Client: The target is Replication factor A protein 3, from Mucorales.

Target sequence: MDKPTPRINSSLREKYIGQTVRVIGKLVSLSGDTAVLESTDNGQILVHVNGESRWGTDYIEVIGQVEPDFTLKEFKTTNLGNDFS

Starting nanobody: QVQLQESGGGLVQAGGSLRLSCAASGSSLSIPLSGWYRQAPGKEREFVAAITERGQTSYADSVKGRFTISRDNAKNTVYLQMNSLKPEDTAVYYCAVIPGENLAKRYWGQGTQVTVSS

Co-folded model of the target and the binder:
């Protein structure tokens, strides 16, 4: 039985190292296999993107694993649109 | 552009201590993530320690309790205090940073050699 994947912001990464989490953020930049999201607490998170993911809107939910260096290894993205509040 | 200046490496006896420094310059960018990595000869680079802009820290299991990462935000400098050094800690130590402004890119220093003799 899988428990719901926790939604966290940048400040909570320390508590979730090694775990799969959800992060909602604004796409700040995307370059090659990495992206930077600004999460809801205004912290920036480096995301190692999955080559199959499509980053098509300003606001994205990322499901991924928190790495020991505080980066996020992306498993899946969901485009949330360009006007998120 | 961000430029990294590493210092503090050298030769030390087992059980000794070293303090590594990594100064970031070239821009007034905030640096939300900084870390130390190391690479021993013939091995892959491995994570050692990381620190966030807010001071949250993470360590590799092999160094917990012996190494302490810290930062001085006013100086854009990150430190690695290494205590109780073992020959297995011998490696080139690399500083890495992720600046917050417009970059999905990690910048690396050139590395500093740490050699721990038995």
């Amino acid at each position: 039985m899988d428990k719901p994947t926790p939604r966290i912001n940048s400040s909570l990464r320390e508590k979730y190292i090694g775990q799969t989490v959800r992060v909602i953020g604004k796409l700040v930049s995307l370059s090659g296999d990495t992206a930077v999201l600004e999460s809801t607490d205004n912290g920036q998170i480096l995301v190692h993107v999955n080559g199959e993911s499509r980053w098509g809107t300003d606001y994205i939910e990322v499901i991924g694993q928190v790495e020991p260096d505080f980066t996020l290894k992306e498993f899946k993205t969901t485009n949330l649109g360009n006007d998120f509040s | 552009q961000v430029q990294l200046q590493e210092s503090g490496g050298g030769l030390v006896q087992a059980g000794g201590s070293l303090r590594l420094s990594c100064a970031a310059s070239g821009s007034s960018l905030s640096i939300p993530l900084s870390g130390w990595y190391r690479q021993a000869p013939g091995k892959e680079r491995e994570f050692v320690a990381a620190i966030t802009e807010r001071g949250q820290t993470s360590y590799a299991d092999s160094v917990k309790g012996r190494f302490t990462i810290s930062r001085d935000n006013a100086k854009n400098t990150v430190y690695l205090q290494m205590n109780s050094l073992k020959p297995e800690d011998t490696a080139v130590y690399y500083c890495a940073v992720i600046p917050g402004e417009n970059l999905a890119k990690r910048y690396w220093g050139q590395g500093t050699q740490v050699t721990v003799s038995s």

Consultant: Every structure and every effect on binding here is computed, not measured, and reflects how a model judges the interface.

Client: Numbering straight along each chain, the first step pairs S58I in the nanobody's CDR2 with N102S in CDR3. What happens?

Consultant: Predicted affinity is lower, so the starting design remains the incumbent. S58 hydrogen-bonds to the backbone of target P68 and rests against target F70, while N102 has no steady contact. The variant cannot be placed reliably. Isoleucine lacks the hydroxyl for that bond, a plausible cause, though two swaps are involved.

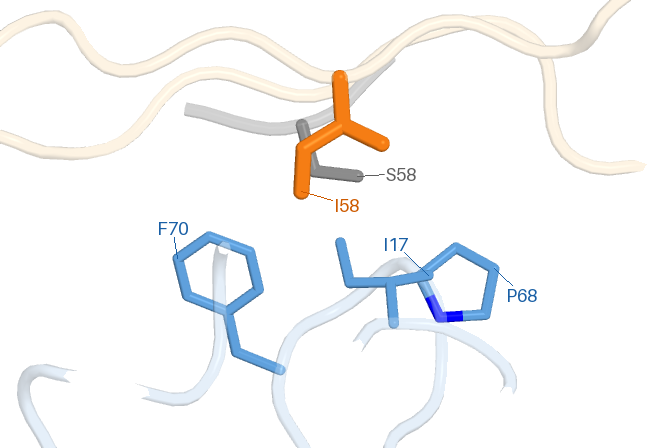
S58I near target I17, P68 and F70, with the old side chain gray, the new one orange and target residues blue. Dashes in these pictures mark polar contacts in a single prediction; the text goes by what most predictions agree on, which may be fewer bonds.

Client: What about T52N in CDR2 with L103I in CDR3?

Consultant: This pair is more likely to bind, by the model, and becomes the incumbent. Position 52 still lies against target F70, and position 103 still only grazes target S29 and V36. The changes show up in the binder's other residues: E53 gains a salt bridge with target R13, and Q56 trades its packing against target S11 for F70. CDR2 may sit better, but neither swap can be credited alone.

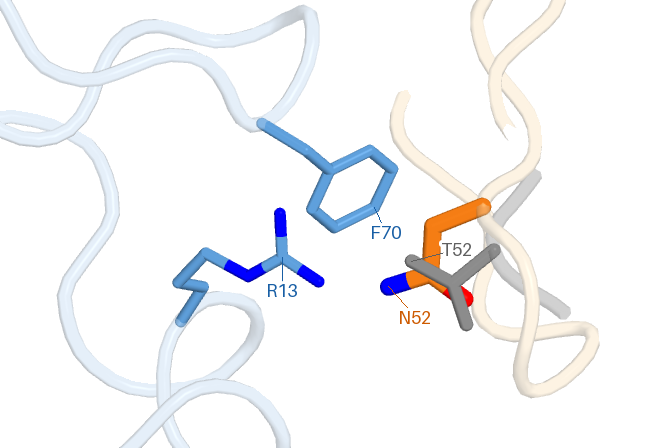
T52N beside target R13 and F70.

Client: And E53F, also in CDR2?

Consultant: Predicted affinity falls sharply, and the model finds no convincing placement. Phenylalanine replaces the carboxylate that pairs with target R13 with a bulky, uncharged ring. That suggests the salt bridge helps anchor the loop.

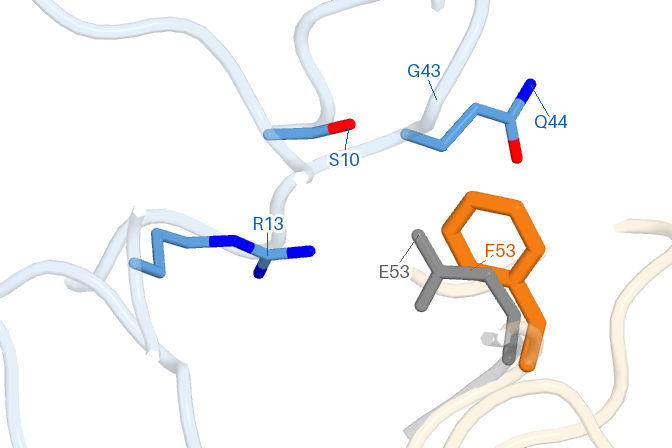
E53F with target S10, R13, G43 and Q44.

Client: How does its neighbour fare with R54L?

Consultant: Predicted affinity is about the same, and the incumbent stays. R54 hydrogen-bonds to target S10, lies against S11 and forms a salt bridge with D41. Leucine keeps only the S11 contact. Those polar links seem dispensable, perhaps because exposed pairs gain little over contact with water.

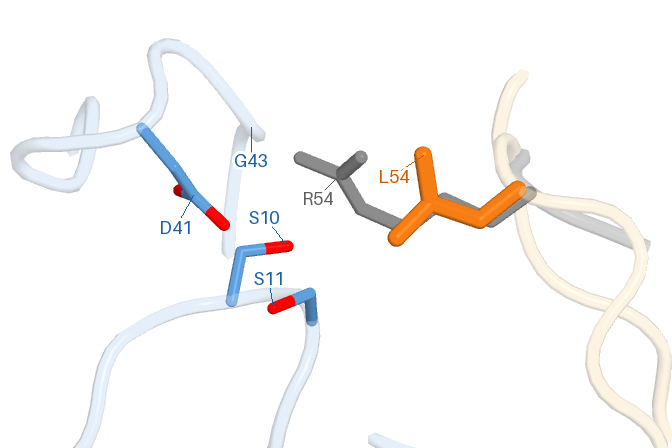
R54L among target S10, S11, D41 and G43.

Client: Suppose E53G comes with A104D in CDR3.

Consultant: The model rates that far less likely to bind and cannot settle on an arrangement. Glycine removes the partner for target R13. A104 nestles against target T34 and A35, with a hydrogen bond from its own backbone to T34, and aspartate may be too large or too charged there. Either swap could be responsible.

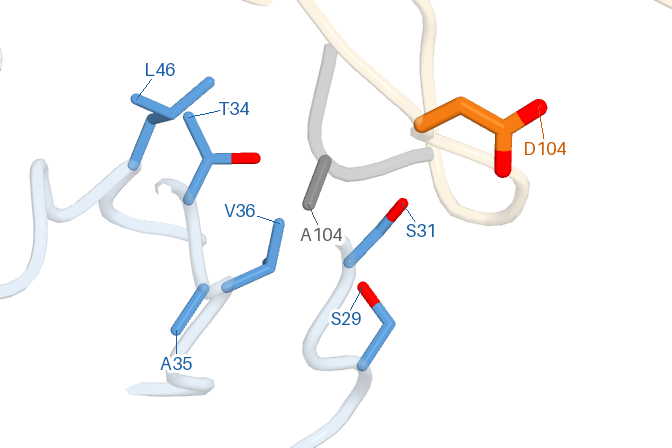
A104D near target T34, A35, V36 and L46.

Client: What does S58A do by itself?

Consultant: It brings a large drop in predicted affinity, with no dependable docking. Alanine is essentially serine without the hydroxyl, so crowding is an unlikely explanation. The inference is that the hydrogen bond to the backbone of target P68 matters.

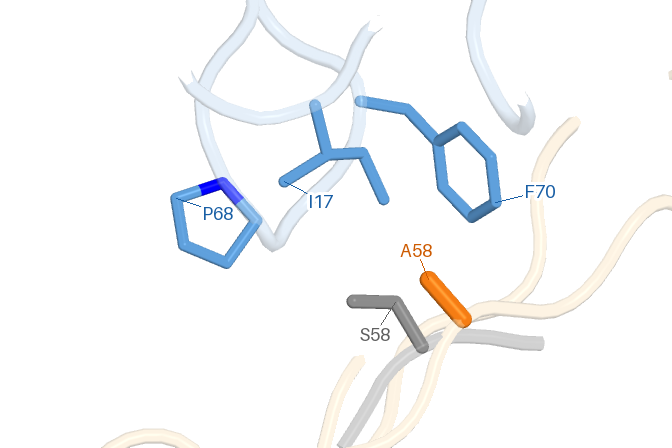
S58A beside target I17, P68 and F70.

Client: Take two CDR3 swaps together, A104S and R106F.

Consultant: Binding becomes much less likely, by the model, and the placement is uncertain. Serine adds a polar group where A104 meets target T34 and A35. Phenylalanine cannot reproduce the salt bridge from R106 to target D69. This step cannot separate the two effects.

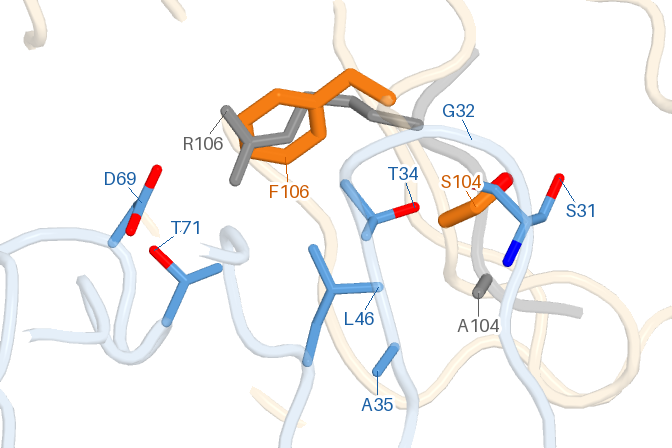
A104S and R106F laid onto the earlier design's pose, with target T34, A35, L46 and D69.

Client: And R106N alone?

Consultant: Again, predicted affinity is far lower, with no trustworthy complex. Asparagine is polar but short and neutral, so it cannot form the salt bridge with target D69. In this incumbent, arginine's reach and charge appear important.

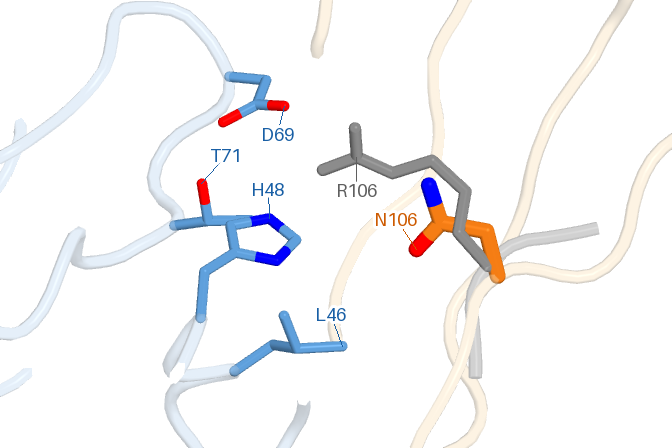
R106N near target L46, H48, D69 and T71.

Client: How about S58G with K105N in CDR3?

Consultant: That variant is less likely to bind, by the model, and has no clear placement. K105 only brushes target T34 and L46, whereas glycine at 58 removes the side chain that bonds to target P68. This fits the earlier losses at 58, although K105N may contribute.

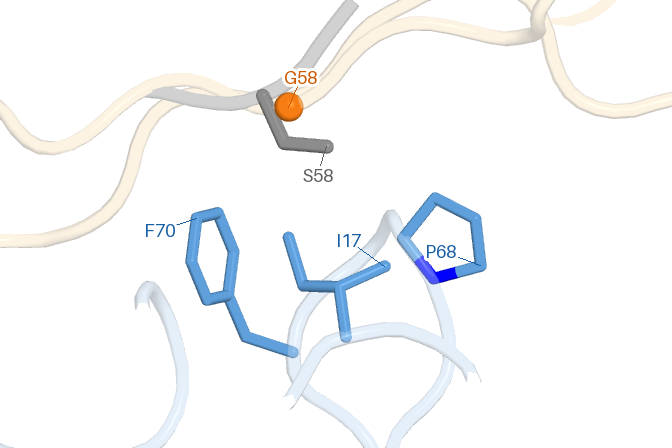
S58G with target I17, P68 and F70.

Client: What comes of I98R in CDR3?

Consultant: Predicted affinity rises, making this the new incumbent. Arginine lies against target L46 as isoleucine does, probably using the hydrocarbon part of its side chain, and shows no new salt bridge. Elsewhere, the backbone of binder T57 gains a hydrogen bond to target E14, and binder I103 settles against target V36 and Q44. Binder Y37 loses its bond to target D69, and A104 its packing with target T34 and A35. The benefit may come from this overall reseating.

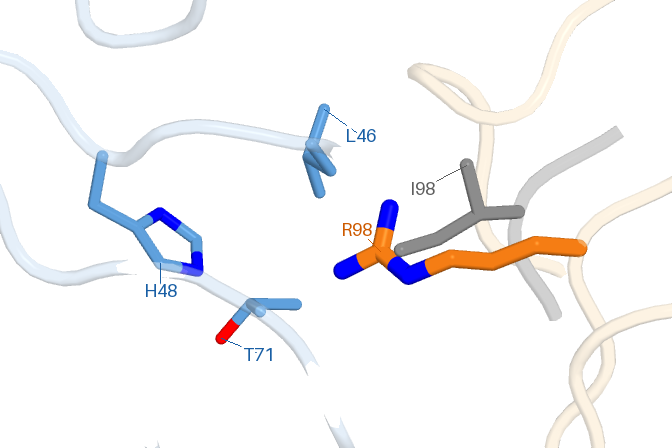
I98R beside target L46, H48 and T71.

Client: Now Q56N in CDR2 with I103L?

Consultant: The model makes this far less likely to bind. The shorter N56 still touches target E14 and F70, but hydrogen-bonds to E14 instead of the backbone of S11. L103 keeps target V36, Q44 and L46 while losing I45. The bond from binder T57 to E14 also disappears. Both swaps are conservative, so exact reach and shape seem to count in at least one place.

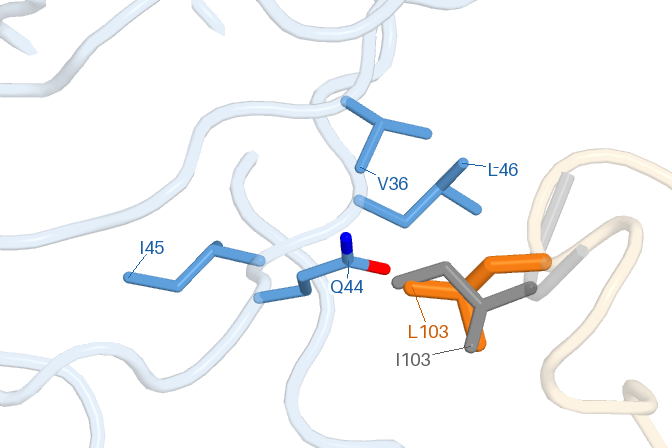
I103L against target V36, Q44, I45 and L46.

Client: What if A50P, at the start of CDR2, accompanies R98W?

Consultant: Predicted affinity is much lower, and no reliable complex emerges. A50 sits against target D69 and F70, and proline could distort its strand. Tryptophan puts a broad, rigid ring where R98 meets target L46. Either could spoil the fit.

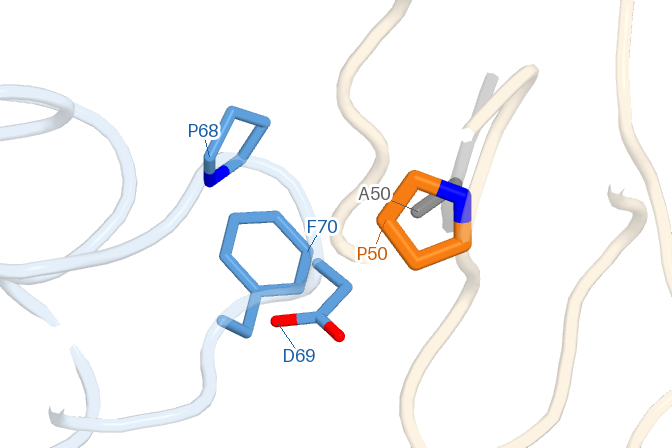
A50P near target P68, D69 and F70.

Client: And S58N with I103M?

Consultant: By the model, binding is about as likely as before, so neither swap is kept. N58 preserves the hydrogen bond to the backbone of target P68 and touches I17 and F70, supporting the idea that this position needs a small donor. M103 retains only target L46. Binder R106 picks up its salt bridge with target D69 again, while T57 loses its bond to E14. Gains and losses may cancel.

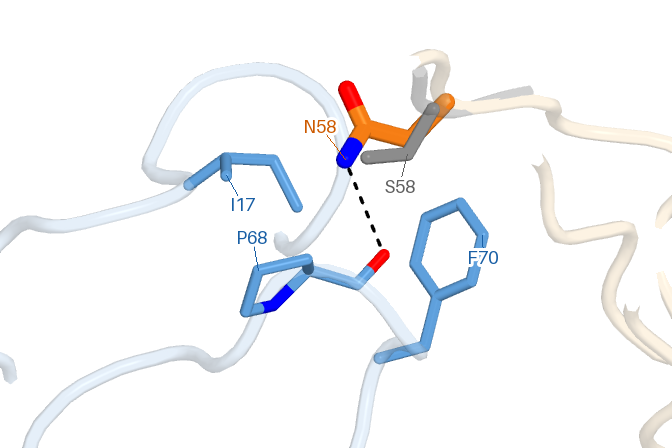
S58N with target I17, P68 and F70.

Client: In CDR1, what do P32Y and L33I do together?

Consultant: They raise predicted affinity, and both pass into the incumbent. Neither old residue has a steady contact at this stage. Y32 hydrogen-bonds to target R13 and the backbone of Q44, and rests against Q44 too. I33 only skims target D69 and F70, and binder A50 loses touch with D69. Tyrosine's long ring and hydroxyl offer the likelier explanation, but its effect is not isolated.

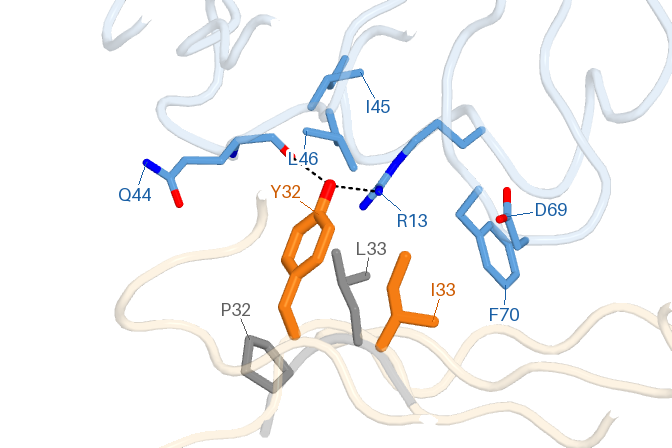
P32Y and L33I with target R13, Q44, D69 and F70.

Client: What happens with Y32P plus I103Y?

Consultant: Predicted affinity drops steeply. Restoring proline gives up the contacts with target R13 and Q44. Y103 touches Q44 but loses target V36 and L46, perhaps because its ring fits that patch poorly. Binder A50 regains target D69, while T57 loses its bond to E14. With both loops altered, the loss cannot be assigned to one.

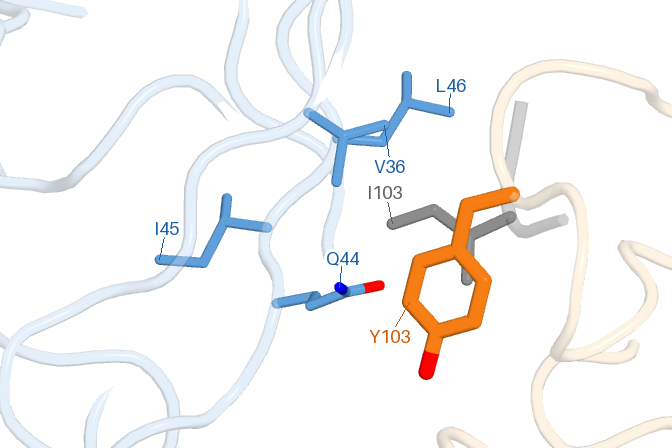
I103Y near target V36, Q44, I45 and L46.

Client: How is N52K in CDR2 received?

Consultant: It is far less likely to bind, by the model, which cannot position it with confidence. N52 lies against target F70. Lysine may be too long for that space, and its positive charge may be unwelcome near target R13.

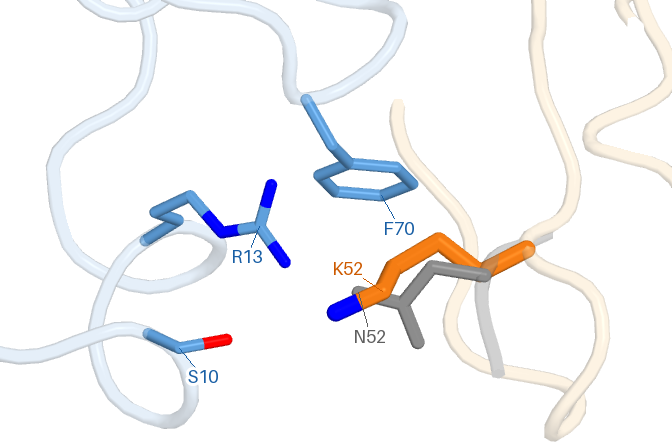
N52K with target S10, R13 and F70.

Client: E53D keeps the negative charge. What is the result?

Consultant: Predicted affinity is lower. E53 forms a salt bridge with target R13, but aspartate, one carbon shorter, makes no steady contact. Charge alone seems insufficient without the length to deliver it.

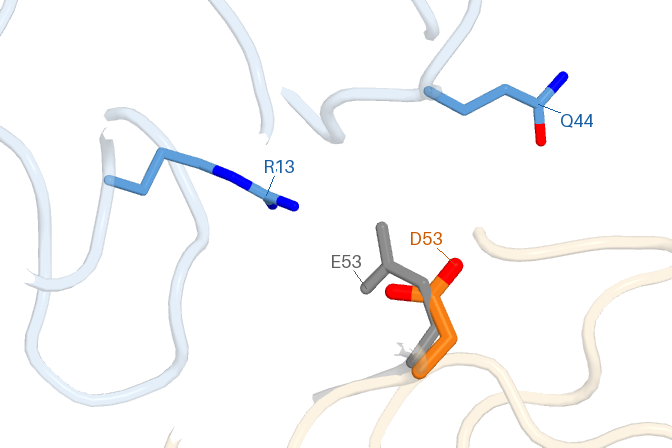
E53D beside target R13 and Q44.

Client: And N52G?

Consultant: The model finds it much less likely to bind. Glycine hardly reaches target F70. Binder I33 gains contact with that ring and R106 pairs with target D69, but Q56 loses its bond to the backbone of target S11 and T57 its bond to E14. A modest side chain at 52 probably keeps CDR2 seated.

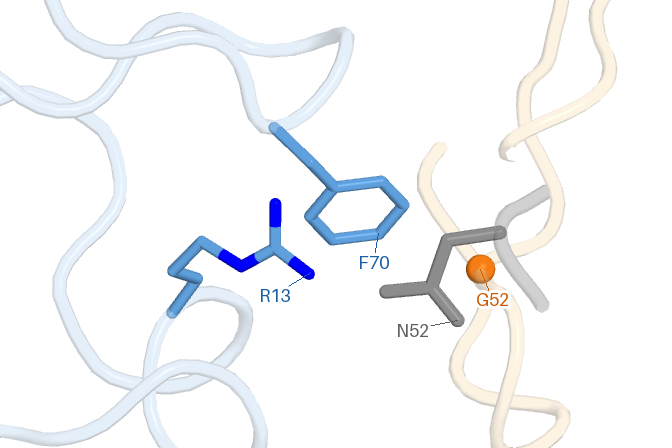
N52G near target R13 and F70.

Client: Which design is best overall?

Consultant: The one carrying P32Y, L33I, T52N, I98R and L103I. Its predicted affinity is far higher than the starting nanobody's, and its interface is modelled with confidence.

Final sequence: QVQLQESGGGLVQAGGSLRLSCAASGSSLSIYISGWYRQAPGKEREFVAAINERGQTSYADSVKGRFTISRDNAKNTVYLQMNSLKPEDTAVYYCAVRPGENIAKRYWGQGTQVTVSS

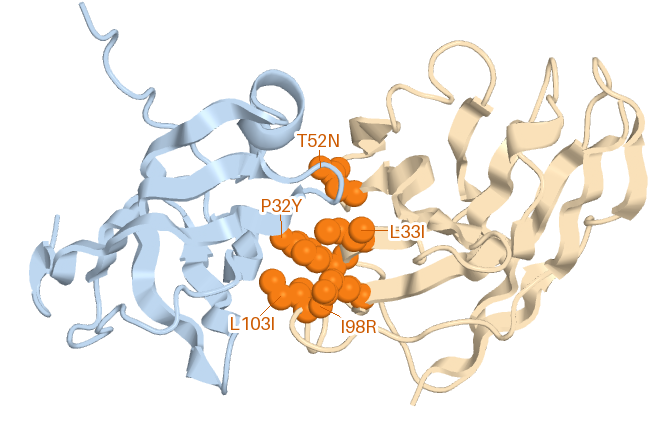
The final complex, with the target pale blue, the binder pale orange and side chains that differ from the start as orange spheres.

Client: So what does this target want from a binder?

Consultant: The predictions favor a closely fitted CDR2 around target F70, supplied by binder A50, N52, Q56 and S58, with framework F47 against target P68 and D69. Position 52 suits a compact polar residue. Position 58 needs a small hydrogen-bond donor for the P68 backbone, serine or possibly asparagine. Target R13 is best met by glutamate at 53, with tyrosine at 32 bridging R13 and Q44. Binder Q56 and the T57 backbone hold target S11 and E14, while position 54 tolerates leucine.

In CDR3, the predictions favor arginine at 98 against target L46 and isoleucine at 103 across V36, Q44 and L46. R106 is worth keeping, although its salt bridge with D69 comes and goes.

They argue against removing the donor at 58, shortening or neutralizing E53, putting glycine or lysine at 52, and putting asparagine at 106. Proline at 50, aromatic rings at 98 or 103, and polar residues at 104 also look risky, but that evidence comes only from paired swaps.